The binder covered a largely helical face of its target, together with an adjoining strand, where hydrophobic side chains lay among charged ones. The target was a RelE/StbE family mRNA interferase toxin from a type II toxin-antitoxin system of Leptolyngbyaceae, and the binder was a 118-residue nanobody. All structures and outcomes described here were computed predictions, not laboratory measurements.

Target sequence: MAYRVEFKTEALAEIERLSPTNQERVLRKIRWLGDHFEQLTPQALTGNLSGLFKLRIGDYRSLYSFNDETELITIHRIGHRSGIYL

Starting nanobody: EVQLVESGGGLVQAGGSLRLSCAASGSYSFSLLGRWYRQAPGKQRELVASIIGNVIPNYVDSVKGRFTISRDNAENTLYLQMNSLKPEDTAVYYCWDRKSVGSDEQYWGQGTQVTVSS

Residues are numbered sequentially along each chain, without an antibody numbering scheme. At the outset, the nanobody's CDR1 set L32 against target L12, I15 and E16. Its CDR2 spread I52, V55 and I56 over target F7, L12, L27, R28, I30 and R31, while V101 of CDR3 lay against target T9, L12, A13 and E16. Each step made one or more swaps in the binder and was compared with the baseline, the best design up to that point.

For predicted binding, the first step, N to D at position 54 with S to V at position 100, was harmful. The binder's D54 lost the asparagine's faint contact with target E24, while V100 rested on target A13 and N58 gained a hydrogen bond to the backbone of target V5. These contacts did not explain the decline, although an acid near E24 may have been unwelcome.

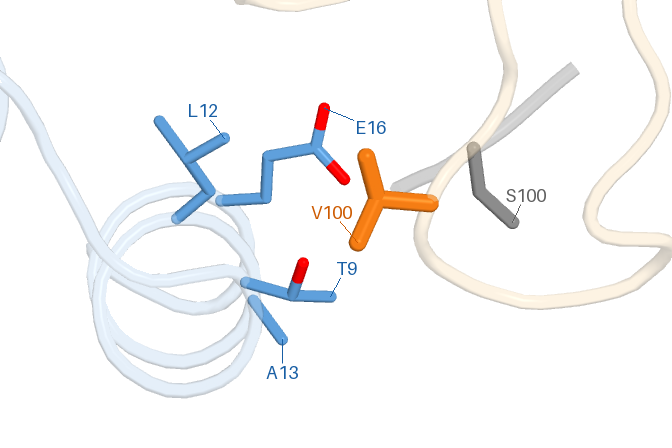
S to V at position 100 beside target T9, L12, A13 and E16, with the old side chain gray, the new one orange and target residues blue. The close-ups each come from a single predicted structure, whose polar contacts are dashed; the text follows the consensus of the predictions, so the two can differ.

The model suggested that N to Q at position 58 left affinity about where it was. The asparagine had only grazed target R4 and V5 on the strand, and the longer glutamine grazed V5 alone, so little was at stake. The baseline kept N58.

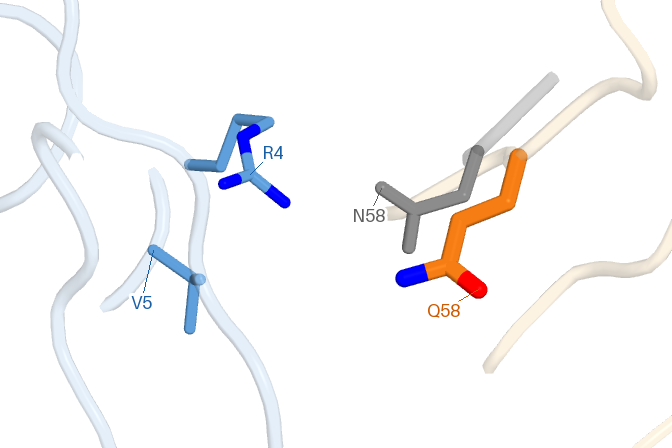
N to Q at position 58 beside target R4 and V5.

After L to P at position 32, I to L at 52, S to A at 100 and V to I at 101, the binder was expected to hold the target far more loosely. The model could no longer place it reliably. Proline may have distorted CDR1 and withdrawn the leucine's cover of target L12 and I15, but no swap was isolated.

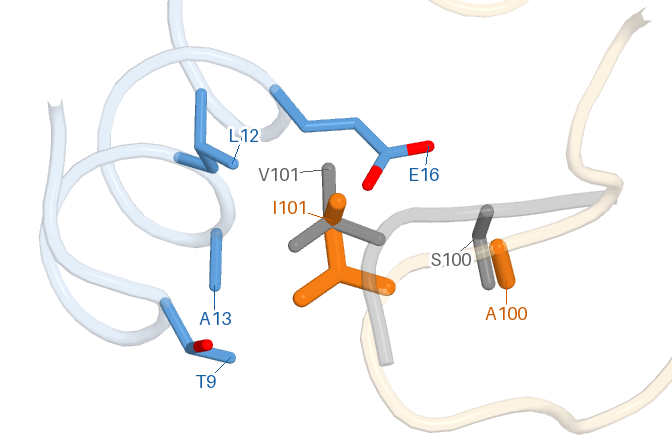
V to I at position 101 and S to A at 100, near target T9, L12, A13 and E16.

The prediction for S to D at position 31, L to Y at 32, N to D at 54 and S to G at 100 was that binding fell steeply. No dependable arrangement emerged. Plausibly, tyrosine was too bulky for the leucine's place, or the new aspartates were repelled by target E16 and E24, which the old residues had brushed.

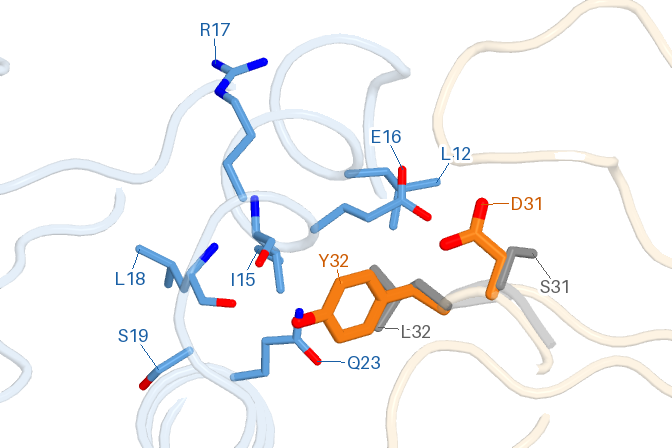
L to Y at position 32 and S to D at 31, overlaid on the baseline pose near target L12, I15, E16 and Q23.

For modelled binding, S to A at position 31, L to K at 32, I to R at 56 and P to S at 57 were together very harmful. The binder's placement was again uncertain. Its I56 had nestled among target F7, L27, I30 and R31, and putting charges there and at position 32 probably spoiled hydrophobic packing.

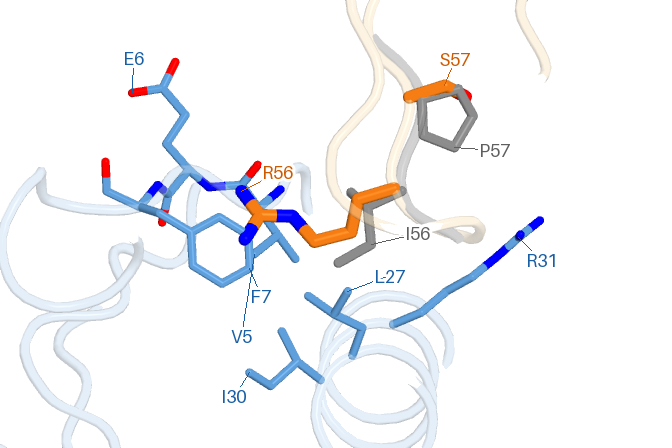
I to R at position 56 and P to S at 57, overlaid on the baseline pose near target F7, L27, I30 and R31.

The model suggested that V to I at position 55 with G to Y at 102 left affinity higher than before. The binder's I55 kept the valine's contacts with target L27 and R28 and its backbone hydrogen bond to R31, and also reached E24. Y102 covered target T9 and A13, where glycine had made no lasting contact. Binder N58 bonded to the backbone of target V5, although framework K64 approached the like-charged target R4. Either enlarged side chain could have helped by burying more surface, and both entered the baseline.

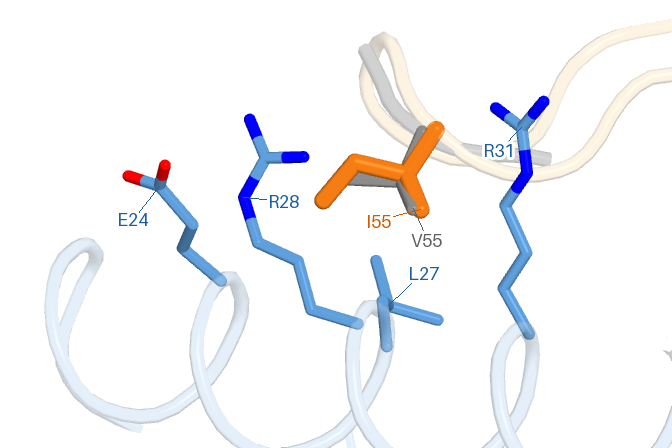
V to I at position 55 beside target E24, L27, R28 and R31.

After I to P at position 52, the binder was predicted to grip far more loosely than the baseline. The isoleucine had bridged target F7, L12 and L27, whereas the proline variant could not be positioned with confidence. Proline restricts the backbone and lacks an amide hydrogen, so it may have deformed CDR2 at this hydrophobic patch.

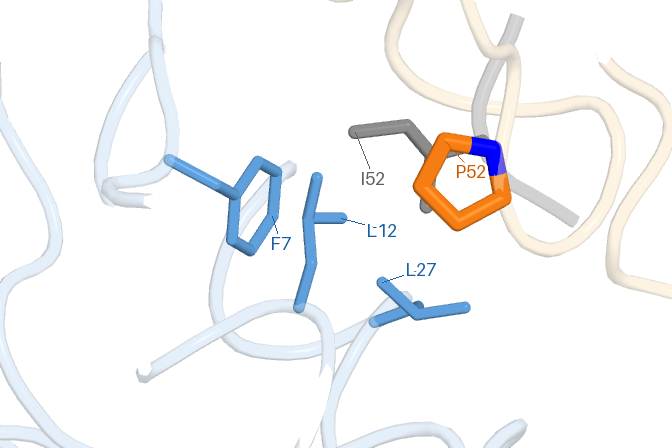
I to P at position 52 beside target F7, L12 and L27.

With L to F at position 32, I to V at 55, N to K at 58 and Y to R at 102, computed binding was sharply down. The binder's F32 spread further, reaching target Q23 and L27, and R102 still lay over T9 and A13, but the pose shifted. V55 no longer reached target E24, K58 lacked the bond to V5, and binder I56 and V101 left target I30 and T9, respectively. Wider contact at one position may thus have cost the fit elsewhere.

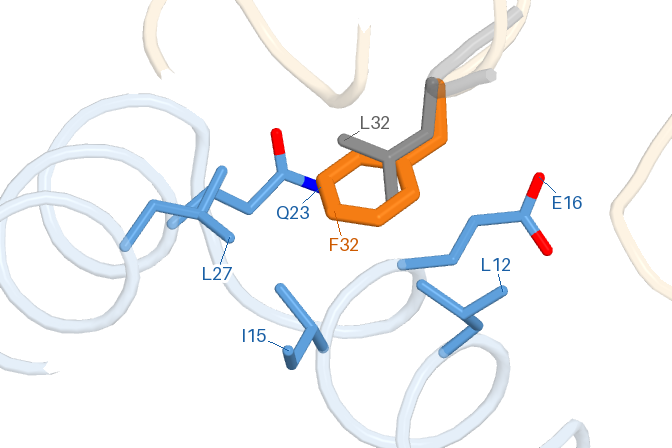
L to F at position 32 among target L12, I15, E16, Q23 and L27.

For predicted binding, I to M at position 52 was inconsequential. Methionine met target F7, L12 and L27 just as isoleucine had, suggesting that the patch accepted aliphatic side chains of different shapes. The baseline was unchanged.

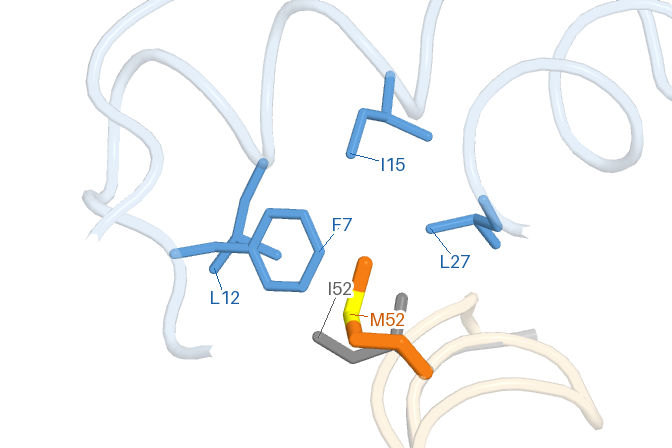
I to M at position 52 beside target F7, L12, I15 and L27.

The model suggested that I to V at position 52, N to K at 54, I to P at 55 and N to D at 58 left affinity far lower. It found no convincing placement for the binder. Proline may have disturbed the backbone through which I55 had bonded to target R31, though all these CDR2 swaps arrived together.

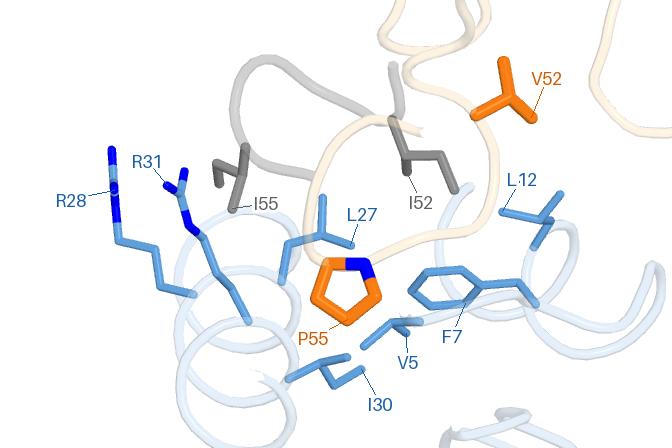
I to P at position 55 and I to V at 52, overlaid on the baseline pose near target F7, L12, L27, R28 and R31.

After G to R at position 53, the binder was expected to hold on more tightly. Glycine had scarcely reached target L27. Arginine lay against that leucine and hydrogen bonded to target Q23 and the backbone of P20. Its long aliphatic stem and polar tip seemed suited to this border between hydrophobic and polar surface, and R53 joined the baseline.

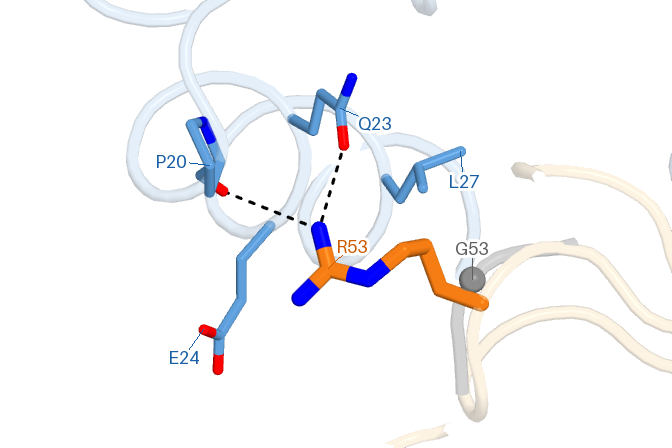
G to R at position 53 beside target P20, Q23, E24 and L27.

The forecast for L to F at position 32, I to D at 55, I to L at 56 and V to T at 101 was much weaker binding. The binder's D55 formed a salt bridge with target R31 but gave up E24, L27, R28 and the backbone bond. L56 left target I30 while touching V5 and R31, T101 added a hydrogen bond to target E16, and F32 again reached Q23 and L27. Binder R53 lost its bond to target P20. The new polar interactions apparently did not repay what was lost.

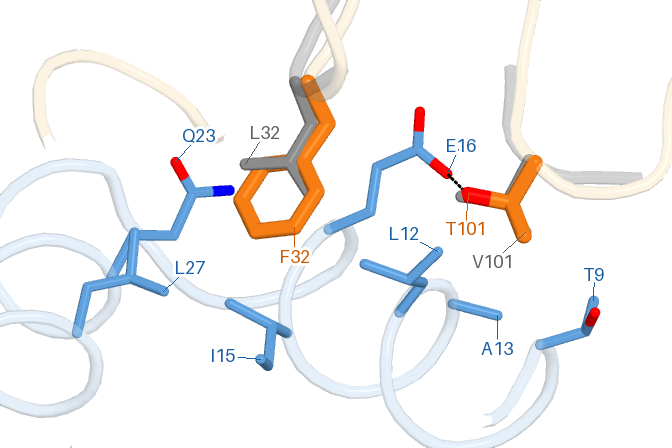
V to T at position 101 and L to F at 32, near target T9, L12, A13, I15, E16, Q23 and L27.

For modelled binding, G to T at position 34, I to V at 52, V to A at 101 and Q to E at 106 were jointly beneficial. The binder's V52 still spanned target F7, L12 and L27. A101 gave up some packing but kept target L12, A13 and the backbone bond to E16, and neighbouring Y102 now reached target E10. Positions 34 and 106 made no persistent contact before or after. Smaller side chains may have let the loops settle, but the contacts did not identify a cause. All four swaps were carried forward.

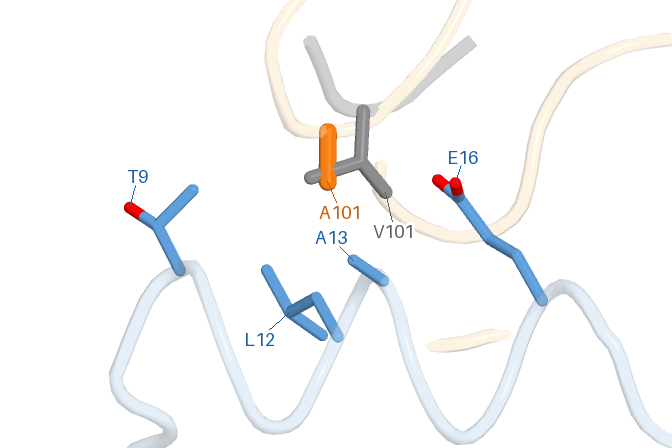
V to A at position 101 beside target T9, L12, A13 and E16.

The model suggested that I to K at position 55 with S to R at 100 left affinity much lower than before. The complex had no reliable arrangement. Lysine would have brought positive charge beside target R28 and R31, where isoleucine had fitted, although the arginine replacing a serine at the fringe of target E16 could also have contributed.

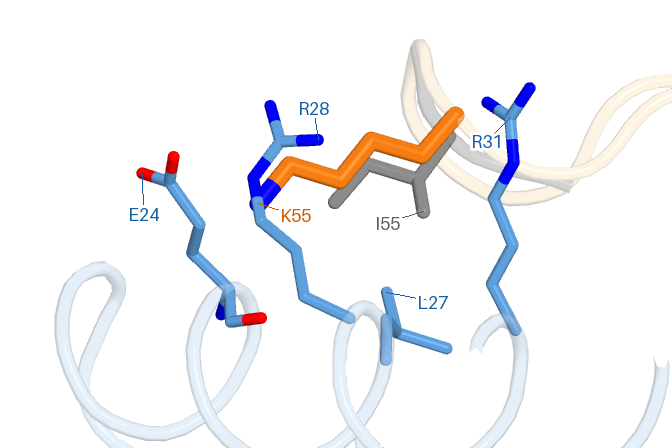
I to K at position 55, overlaid on the baseline pose near target E24, L27, R28 and R31.

After L to E at position 33, the binder was predicted to hold about as tightly as the baseline. The leucine had rested on target L12, which glutamate only skimmed. That contact was presumably peripheral, and L33 was retained.

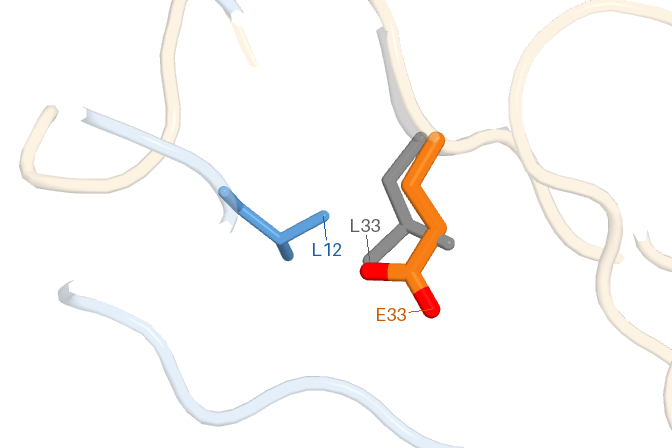
L to E at position 33 beside target L12.

With L to N at position 32 and I to F at 56, computed binding was down. The binder's N32 lost target L12 and only brushed I15, E16 and Q23. F56 kept the isoleucine's partners and added target V5, and binder N58 bonded to target R4, but binder V52 and I55 both left target L27, and I55 also left E24. The ring may have displaced its neighbours, or the polar asparagine may have weakened the CDR1 contact.

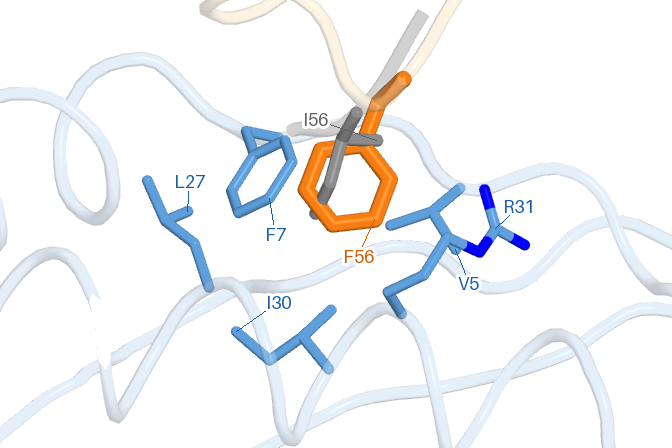
I to F at position 56 among target V5, F7, L27, I30 and R31.

For predicted binding, L to D at position 33, V to K at 52, I to Y at 56 and Y to K at 102 were severely harmful. The model could not settle on a placement. Lysine facing target F7, L12 and L27 was a likely cause, since burying a charge is costly, but the other swaps also altered residues that had touched the target.

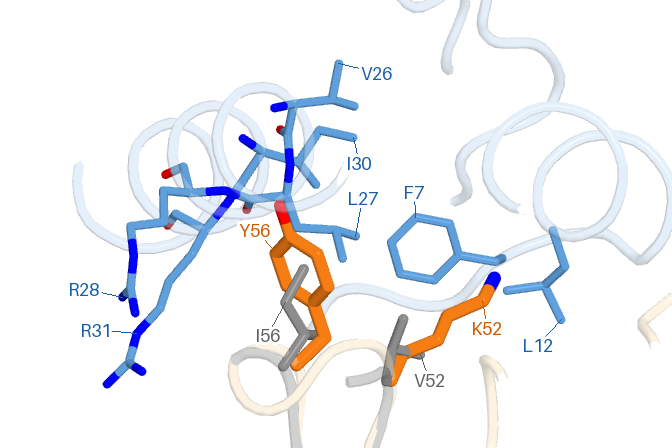
I to Y at position 56 and V to K at 52, overlaid on the baseline pose near target F7, L12, L27, I30 and R31.

The model suggested that S to R at position 29, S to G at 31, R to G at 53 and D to T at 104 left affinity roughly unchanged. Glycine at 53 lost the bonds to target P20 and Q23 and most contact with L27, and binder Y102 left target E10. The other swapped positions stayed clear of the target. The contacts did not explain this tolerance; R53 may have mattered less by then, or the accompanying swaps may have compensated. The baseline stood.

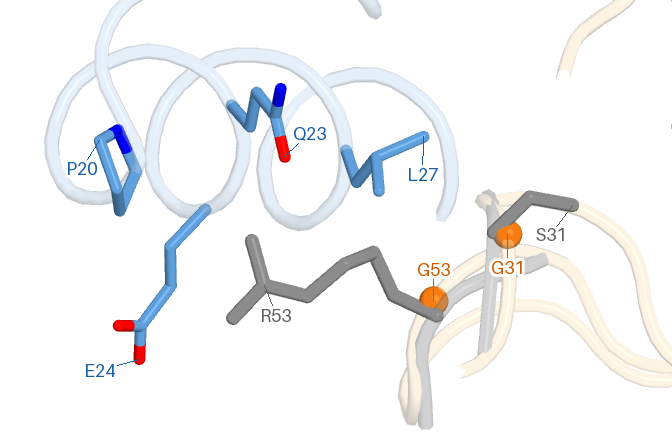
R to G at position 53 and S to G at 31, with target P20, Q23, E24 and L27.

The best design was therefore the one from the thirteenth step, which carried T34, V52, R53, I55, A101, Y102 and E106. Its interface was modelled with confidence, and it was predicted to bind far better than the starting nanobody.

Final nanobody: EVQLVESGGGLVQAGGSLRLSCAASGSYSFSLLTRWYRQAPGKQRELVASIVRNIIPNYVDSVKGRFTISRDNAENTLYLQMNSLKPEDTAVYYCWDRKSAYSDEEYWGQGTQVTVSS

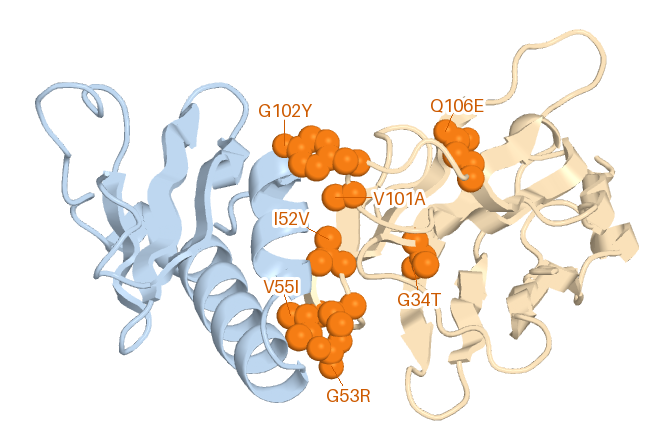
The whole final complex, with the target pale blue, the binder pale orange and side chains that differ from the start as orange spheres.

Overall, the predictions favored moderately sized aliphatic side chains over the target's hydrophobic patch of F7, L12, I15, L27 and I30. Binder position 52 accepted isoleucine, methionine or valine. Leucine at 32 and isoleucine at 56 were never bettered, although their replacements were always tested alongside other swaps. Position 55 suited isoleucine, lying along target E24, L27 and R28 with its backbone bonded to R31.

Around this core, the favored design paired a small residue at binder position 101, its backbone bonded to target E16, with tyrosine at 102 over target T9, E10 and A13. Arginine at 53 helped when introduced but was not indispensable, and positions 33 and 58 each tolerated a swap. The predictions argued against proline at 52 and, less directly, against proline at 32 or 55, charges at 32, 52, 55 or 56, and aromatic rings at 32 or 56. An added salt bridge or a wider contact was no gain in designs where the surrounding hydrophobic fit deteriorated.